Substitutions in a nanobody directed at a DUF2325 domain-containing protein

Target, a DUF2325 domain-containing protein from Bacillota: MSVVIIGGHERMERIYKDTGKKHGCKVKVFTKMQGNLMKRIGNPDYIVTFTDVVSHKLLDMTMKISRKKNIPNLRCHNSSLQALENALMEVKSNAKVNSLKKNQI

Starting nanobody (both chains numbered sequentially): QVQLVESGGGLVQPGRSLRLSCAASGYGFSSYDTAWYRQAPGKQRELVASILSDGRIDYADSVKGRFTISRDNGKNTVYLQMNSLKPEDTAVYYCNVGINFYWGQGTQVTVSS

Folding the sequences together gives this model.
């Protein structure tokens, strides 16, 4: 399962990646706006966005990409490690439910 | 795991009001964005109103001034107050938590004479 993490503190990027690995996820992390973000994000299964530490430009672009590519985006208003762990548990639970609902939506 | 249940839909005459509710069960999802979408037959699902985790509220132009989104975090419930309903508001209304993350089953709203 692939997850893109948006926002949070730059110094925490390795920790975010390691936490994702602990939960069995392939993780990319973007804490700052970058050129060609649409291509760099790719088509992950999920996006997790920290809204307490994120530029408005990065947040708005991520929301546009999520809507355009129909990628589920879970936004969390704090960027603590516990909040990331809770979000990843929620993502894994959602993945089970989405596999059941795919044919109805 | 979060389950979403929409209620409050029905058949009403033009100019009347309805209040939709979306009750969530599961973790405290007050940290998540919530939104109402609608889908009329043969059309794509469209955003109607959103209330983000930081409190920002947005409306589609077609509903501004008529619809009001609100949230009661204590009840894990999101509301859509729909006033001055028009036939073009006829659709299945869906509650969404997160951007494309959790979806309800939908509730039918029909506005006709």
């Amino acid at each position: 399962m692939s997850v893109v993490i948006i926002g949070g503190h730059e110094r925490m990027e390795r920790i975010y990646k390691d936490t994702g690995k602990k939960h069995g996820c392939k993780v990319k992390v973007f804490t700052k706006m970058q050129g060609n973000l649409m291509k760099r994000i790719g088509n992950p299964d999920y996006i997790v966005t920290f809204t307490d530490v994120v530029s408005h430009k990065l947040l708005d672009m991520t929301m546009k990409i999520s809507r355009k590519k129909n990628i589920p985006n879970l936004r969390c208003h704090n960027s603590s490690l516990q909040a990331l762990e809770n979000a990843l548990m929620e993502v894994k639970s959602n993945a089970k439910v989405n596999s059941l609902k795919k044919n109805q939506i | 795991q979060v389950q979403l249940v929409e209620s409050g839909g029905g058949l009403v005459q033009p100019g009347r009001s309805l209040r939709l509710s979306c009750a969530a069960s599961g973790y405290g999802f007050s940290s998540y964005d919530t939104a109402w979408y609608r889908q009329a037959p043969g059309k794509q699902r469209e955003l109607v109103a959103s209330i983000l985790s930081d409190g920002r509220i947005d409306y589609a132009d077609s509903v501004k001034g008529r619809f009001t989104i609100s949230r009661d975090n204590g009840k894990n419930t999101v509301y859509l107050q729909m006033n001055s309903l028009k036939p073009e508001d006829t659709a299945v209304y869906y509650c969404n938590v997160g951007i494309n993350f959790y979806w309800g089953q939908g509730t039918q709203v029909t506005v006709s004479s």

All structures and binding changes described here were computed, and none was measured in the laboratory.

Design 1. With S31R+R56G+I99A+F101Y, predicted affinity fell sharply, and no reliable pose emerged. In the starting binder, CDR3 Ile99 lay against target Met63 and Asn73 and made a backbone hydrogen bond with the latter. Binder Phe101 nestled among target Tyr46, Pro72, Leu74, Glu90, Val91 and Asn94. Shrinking Ile99 and adding a hydroxyl to the ring may have disturbed this packing, while binder Arg31 brought positive charge near target Arg75. The effects could not be separated.

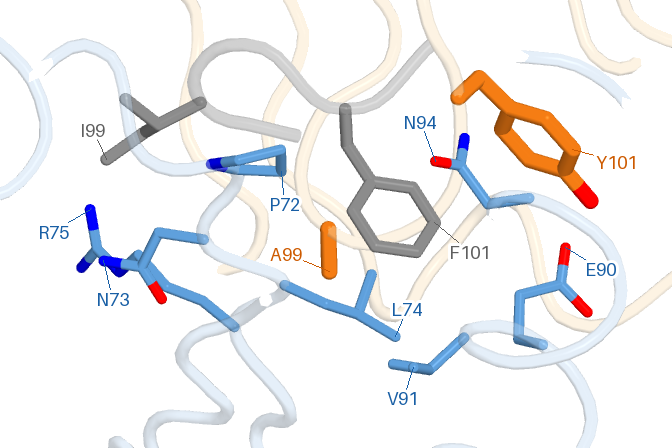
F101Y and I99A overlaid on the parent pose near target Pro72, Asn73, Leu74 and Glu90, with old side chains gray, new ones orange and target residues blue. Here and below, any dashes link polar atoms that lie close in one sampled model; the text counts only contacts that most of the models share.

Design 2. For S53N, predicted binding was essentially unaffected. Ser53, in the binder's CDR2, had no persistent contact, and the longer asparagine only grazed target Arg75. A neutral amide apparently added little there, and the starting binder remained the parent sequence.

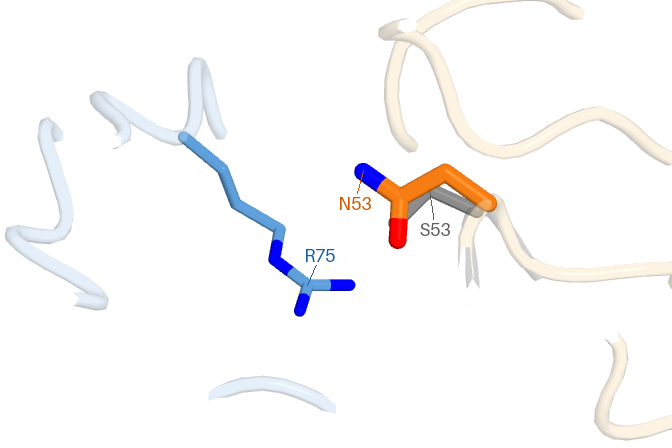
S53N beside target Arg75, with the earlier binder overlaid on the new pose.

Design 3. S31T+S53D+R56K+F101L made the binder adhere more tightly in the predictions, and became the parent sequence. Binder Asp53 formed a salt bridge with target Arg75, and Lys56 no longer made the like-charge approach that Arg56 had. Binder Thr31 brushed target His77. Binder Leu101 kept target Tyr46, Leu74 and Asn94 but lost Pro72, Glu90 and Val91. Better charge complementarity was a plausible explanation, although no substitution was isolated.

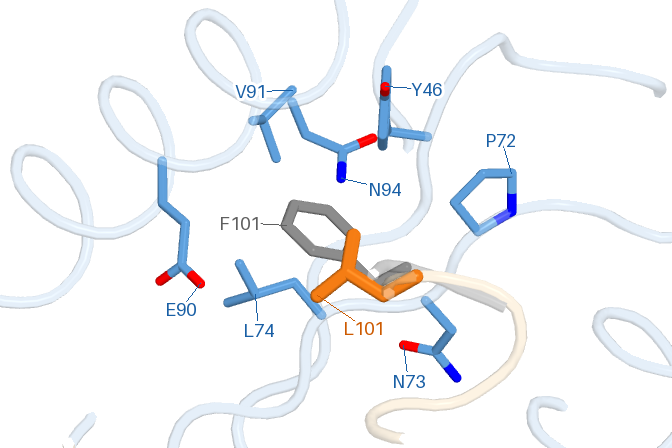
F101L among target Tyr46, Pro72, Leu74, Glu90, Val91 and Asn94.

Design 4. Modelling suggested that D53S+K56I+I99N+L101F left recognition of the target about the same, and the parent sequence was kept. The pose shifted. Binder residue 53 traded its salt bridge for a hydrogen bond to target Arg67, which also met binder Leu52 and Asp54, while Ile56 made no lasting contact. Binder Asn99 hydrogen-bonded to target Ser66 instead of Asn73, and Phe101 recovered the broader packing. Gains and losses may have cancelled.

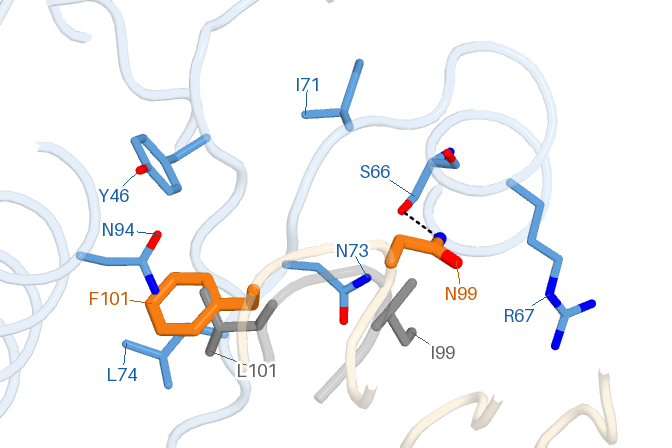
L101F and I99N near target Tyr46, Ser66, Arg67, Asn73, Leu74 and Asn94.

Design 5. Y27K+G98N, when placed in the parent sequence, shifted predicted binding unfavorably and gave no dependable pose. Binder Tyr27 in CDR1 had no regular contact, and Gly98 in CDR3 only skimmed target Asn73. The lost contacts therefore explained little, though a side chain at position 98 might have crowded or reshaped the loop.

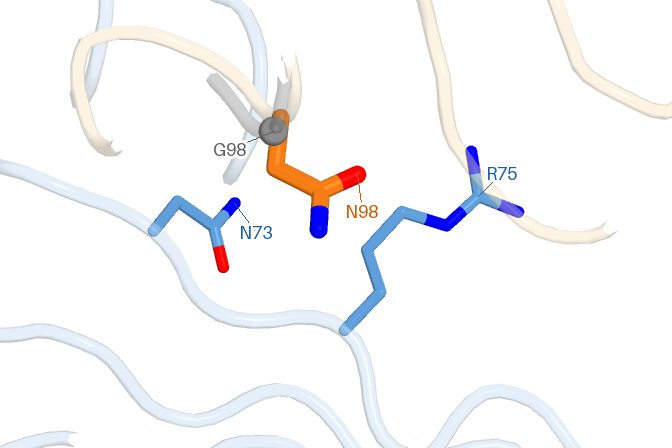
G98N near target Asn73 and Arg75.

Design 6. With I99L, affinity was expected to drop steeply, and the complex could not be modelled with confidence. Binder Ile99 had rested on target Asn73 and hydrogen-bonded to it, backbone to backbone. Leucine is similar in size and hydrophobicity, so shape probably mattered. The β-branched isoleucine favors an extended backbone, which may have suited pairing with this target strand.

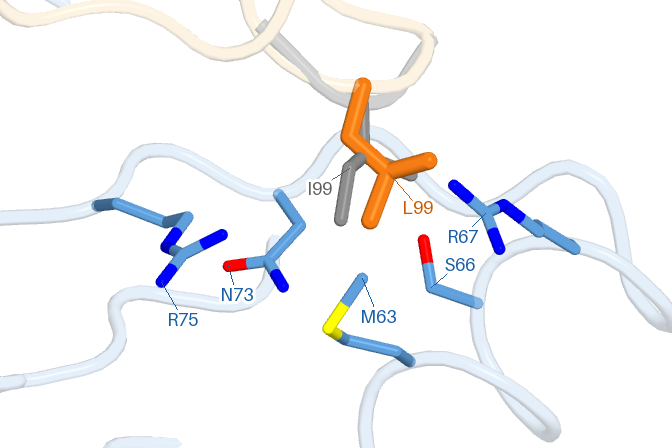
I99L near target Met63, Ser66, Arg67, Asn73 and Arg75.

Design 7. For D33K+N100G+L101E+Y102F, computed binding suffered severely, with no credible pose. Binder Lys33 reversed the charge of a salt-bridge partner of target Arg75, and Glu101 put an acid where leucine had met target Tyr46 and Leu74. Binder Asn100 had hydrogen-bonded to the backbone of target Ser66, and Tyr102 to target Glu90, through groups their replacements lacked. Any of these changes could have contributed.

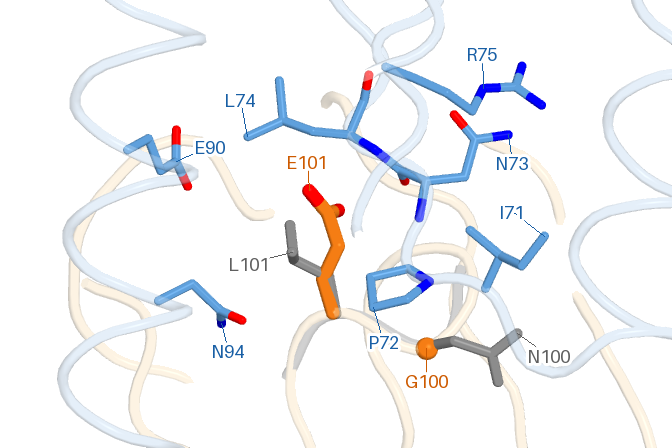
L101E and N100G overlaid on the parent pose near target Ile71, Pro72, Asn73, Leu74 and Glu90.

Design 8. D53S+I99N made the modelled binder hold the target far less tightly, and its placement became uncertain. The pair removed an acidic partner of target Arg75 and the isoleucine lying on target Asn73. Both substitutions had been tolerated in design 4, so K56I, L101F or both apparently compensated there, perhaps by supporting the shifted pose.

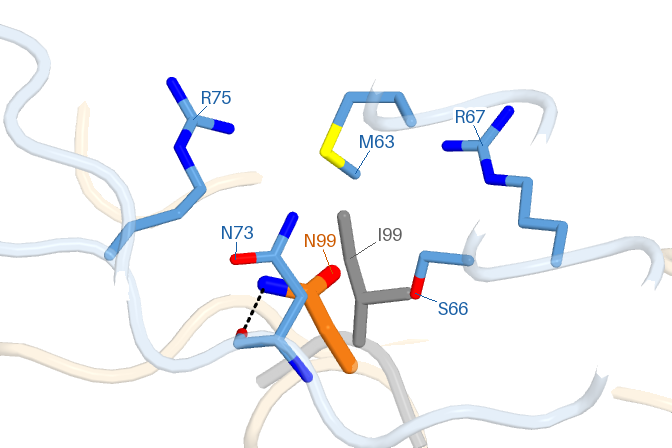
I99N near target Met63, Ser66, Arg67, Asn73 and Arg75.

Design 9. Calculations suggested that Y27R+T31A+G98E+Y102F hindered recognition of the target, and they yielded no firm pose. Binder Phe102 lacked the hydroxyl for hydrogen bonding to target Glu90, whereas positions 27, 31 and 98 had made little or no contact. As in design 5, binder Tyr27 and Gly98 were replaced together, so either might have mattered for loop shape.

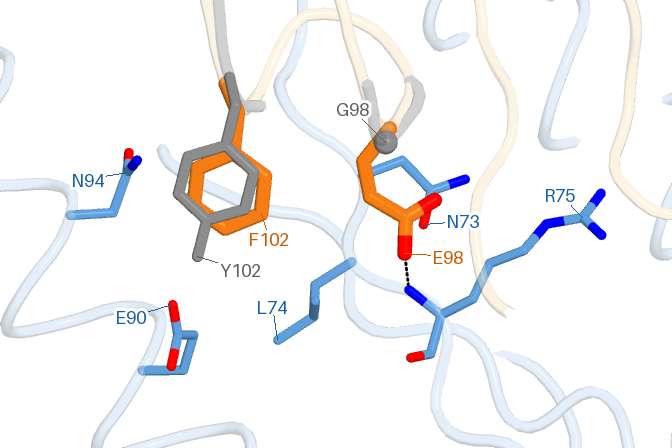
G98E and Y102F near target Asn73, Leu74, Arg75, Glu90 and Asn94.

Design 10. N100W+Y102K, introduced into the parent sequence, shifted predicted binding strongly for the worse and left the pose unresolved. Binder Asn100 had lain against target Asn70 while bonding to the Ser66 backbone, a polar fit that a bulky indole was unlikely to reproduce. Binder Lys102 could in principle have paired with target Glu90 in place of tyrosine, but no net benefit appeared.

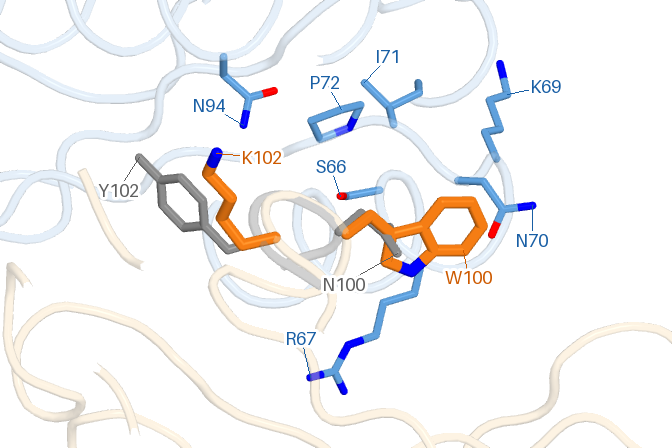
N100W and Y102K overlaid on the parent pose near target Ser66, Asn70, Pro72 and Asn94.

Design 11. With N100G+L101Y, affinity was predicted to decrease greatly, and no convincing pose was found. Glycine removed the binder amide that had reached target Ser66 and Asn70, and may have loosened CDR3. Tyrosine brought a hydroxyl to the largely hydrophobic site by target Tyr46 and Leu74. Binder Tyr101 had also featured in design 1, again alongside other changes, so its own cost remained uncertain.

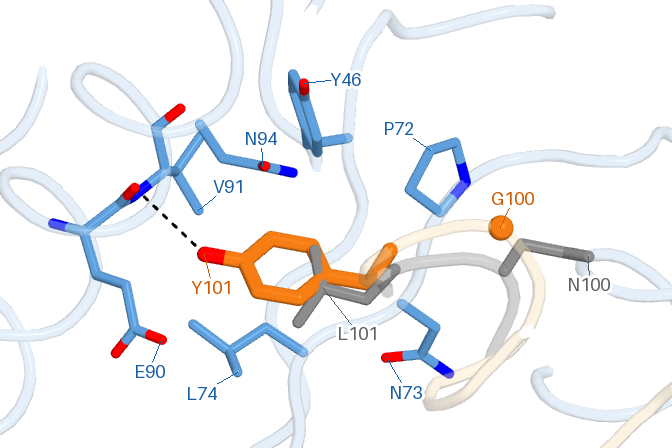
L101Y and N100G near target Tyr46, Pro72, Leu74, Glu90 and Asn94.

Design 12. For T34A, predicted binding improved, and the substitution entered the parent sequence. Neither threonine nor alanine at this CDR1 position had a sustained contact with the target, but binder Asn100 newly packed against target Ile71. The effect was presumably indirect, with the smaller side chain perhaps letting the binder's loops settle differently.

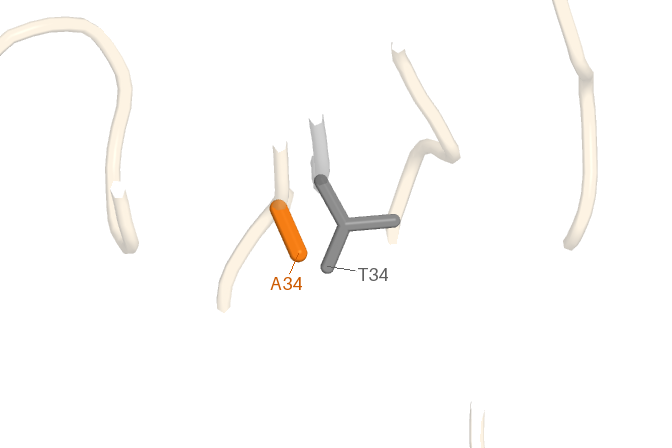
T34A, with no target residue close enough to be drawn.

Design 13. D33S+S50I+L52V+L101M made the binder much less adherent in the calculations, which produced no trustworthy pose. Binder Ser33 could not keep the salt bridge to target Arg75, and flexible Met101 replaced the leucine against target Tyr46 and Leu74. In CDR2, Ser50 and Leu52 had made only glancing contacts, including with target Arg67. The lost charge pair was one plausible cause, as in design 7.

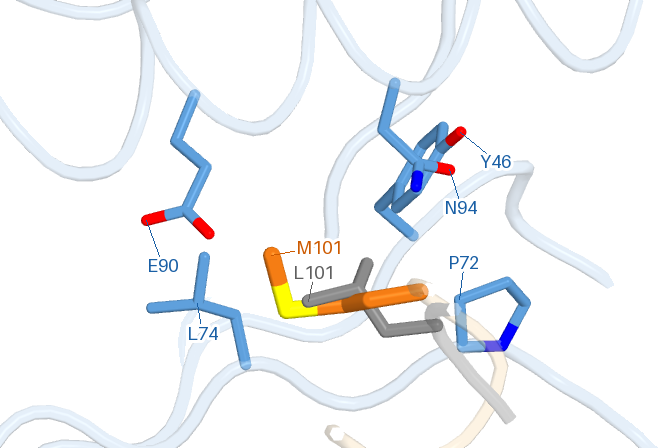
L101M overlaid on the parent pose near target Tyr46, Pro72, Leu74, Glu90 and Asn94.

Design 14. Modelling suggested that Y32I+S50T+L101F+Y102N greatly impaired recognition, with no well-defined pose. Binder Tyr32 and Tyr102 had both hydrogen-bonded to target Glu90. Isoleucine could not do so, and asparagine may have been too short. S50T altered a marginal contact with target Arg67. Because Phe101 had packed well in earlier designs, the simultaneous loss of the tyrosines seemed the likelier cause.

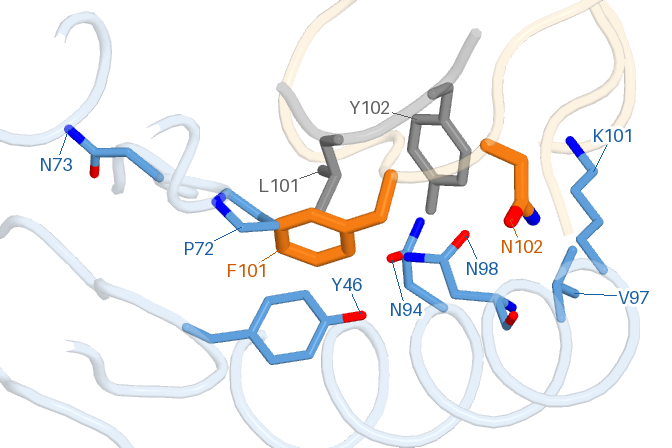
L101F and Y102N overlaid on the parent pose near target Tyr46, Pro72, Asn94 and Val97.

Design 15. Y32W+L101F, when placed in the parent sequence, shifted predicted binding very favorably and was carried forward. Binder Phe101 regained target Pro72, Glu90 and Val91. Binder Trp32 gave up the tyrosine's hold on Glu90 and had no stable contact, but neighboring Phe29 gained packing on target Leu74, Cys76 and Asn86. Binder Asp33 and Asn100 lost their packing on target Arg75 and Ile71, respectively. A rearranged CDR1 and a better-filled site at position 101 may both have helped.

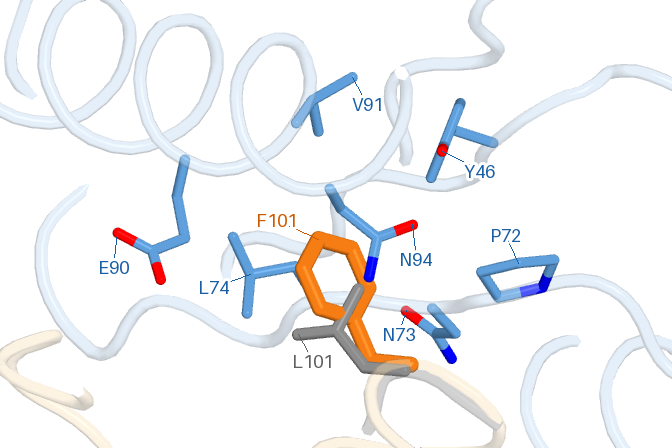
L101F among target Tyr46, Pro72, Leu74, Glu90, Val91 and Asn94.

Design 16. With F29M+T31E+D53N+I99N, affinity was expected to fall substantially, and no pose could be assigned reliably. In the new parent sequence, binder Thr31 hydrogen-bonded to the backbone of target Arg75, and Asp53 to target His77. Binder Phe29 covered a patch around target Leu74, while Ile99 lay on Met63, Asn73 and Arg75. Every substitution thus altered an engaged residue, and none could be singled out.

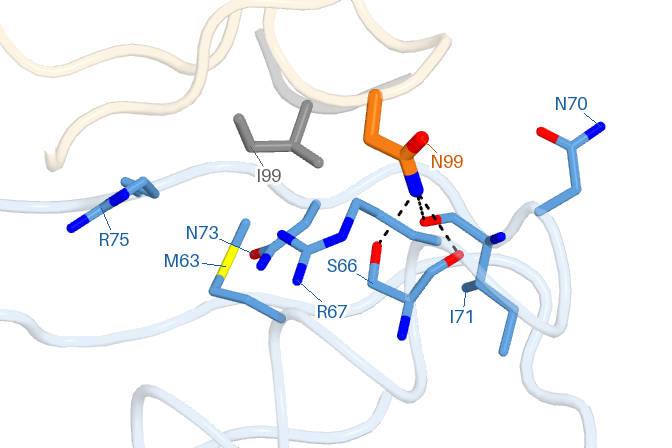
I99N near target Met63, Ser66, Arg67, Asn73 and Arg75.

Design 17. For T31R+I99N, computed binding deteriorated markedly, and the pose was again indeterminate. Arginine replaced the small binder threonine beside target Arg75 and His77, adding bulk and possibly charge repulsion. Binder Asn99 removed hydrophobic packing on target Met63. Phe101 was present, so it did not by itself guarantee the tolerance of Asn99 seen in design 4.

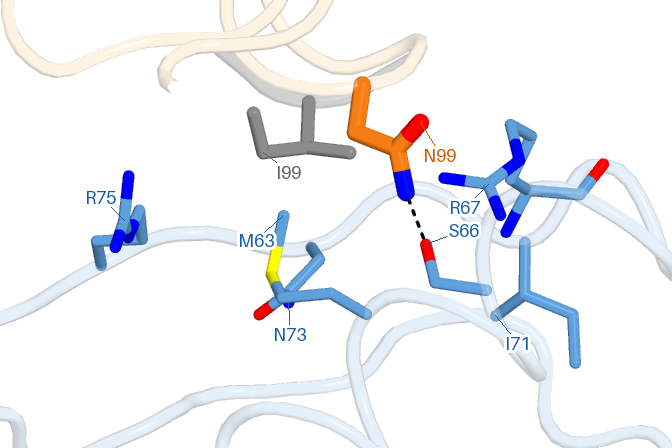
I99N near target Met63, Ser66, Arg67, Asn73 and Arg75.

Design 18. F29M made the binder grip the target less tightly in the predictions. Binder Phe29 had spanned target Leu74, Cys76, Asn86, Ala87 and Glu90, whereas methionine reached only Leu74. Binder Ile99 also lost its packing on target Arg75. Hydrophobicity alone appeared insufficient, and the patch probably needed the breadth of a flat ring.

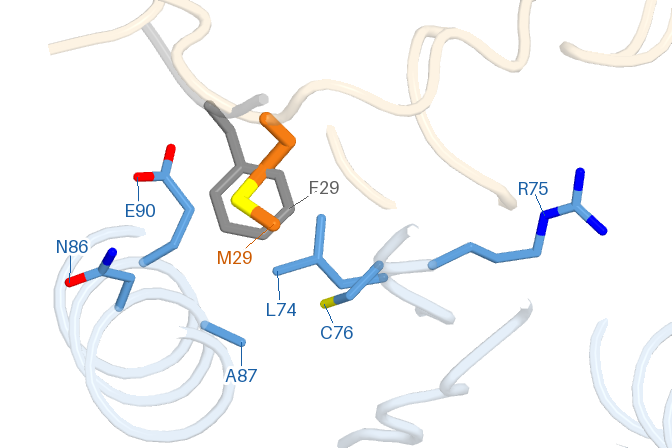
F29M near target Leu74, Cys76, Asn86, Ala87 and Glu90.

Design 19. Calculations suggested that F101R+Y102F severely hindered recognition. Binder Arg101 formed a salt bridge with target Glu90 and a hydrogen bond to Tyr46, but lost Pro72, Val91 and Asn94. Binder Phe102 kept target Asn94 but lost the hydrogen bond to Glu90, and Phe29 came away from target Leu74, Cys76 and Asn86. The new polar contacts, and added packing by binder Asp33, Leu52 and Asn100, apparently could not offset these losses.

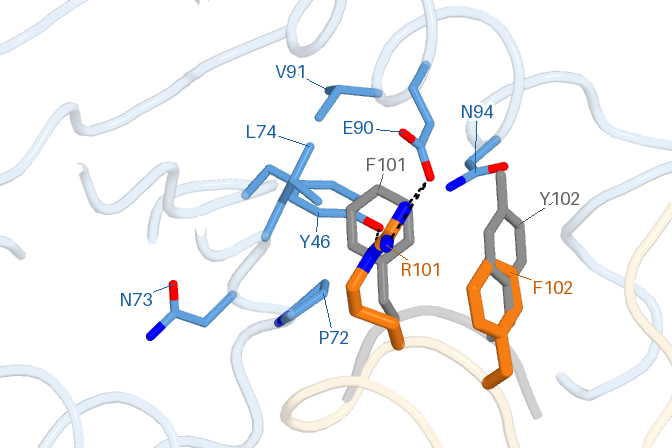
F101R and Y102F near target Tyr46, Pro72, Leu74, Glu90, Val91 and Asn94.

Design 15 was the best overall, with a confidently modelled interface and far better predicted binding than the starting nanobody. It carried S31T+Y32W+T34A+S53D+R56K, with position 101 restored to phenylalanine.

Final sequence: QVQLVESGGGLVQPGRSLRLSCAASGYGFSTWDAAWYRQAPGKQRELVASILDDGKIDYADSVKGRFTISRDNGKNTVYLQMNSLKPEDTAVYYCNVGINFYWGQGTQVTVSS

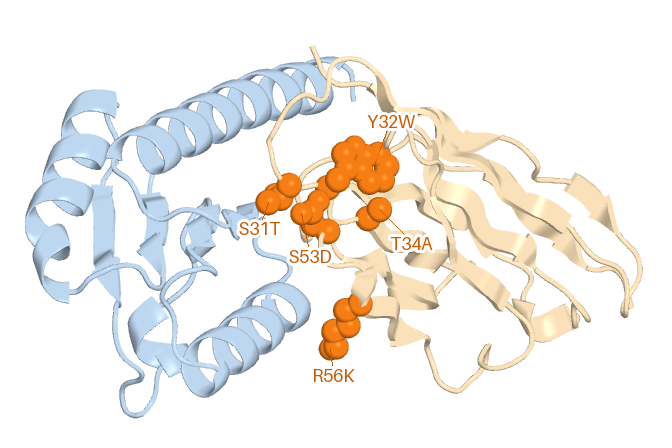
The final complex, with the target pale blue, the binder pale orange and side chains that differ from the start as orange spheres.

The predictions favored a binder that covered the target strand from Asn73 to Cys76 and the flanking helices. Phenylalanine suited binder position 29, on target Leu74, Cys76 and Ala87, and position 101, among target Tyr46, Pro72, Leu74 and Val91, although leucine was tolerated at 101. Position 99 favored isoleucine, with its backbone paired to target Asn73. Around this core, the preferred designs kept binder Asn100 for the target Ser66 backbone, Tyr102 for Glu90, Asp33 for Arg75, and Thr31 and Asp53 by Arg75 and His77. Ala34 helped without direct contact, and Trp32 accompanied the engagement of Phe29.

The clearest changes to avoid were leucine at binder position 99 and methionine at 29. On evidence from combined substitutions only, the predictions also disfavored added positive charge near target Arg75, tyrosine or a charged residue at binder position 101, and replacement of binder Asp33, Gly98, Asn100 or Tyr102.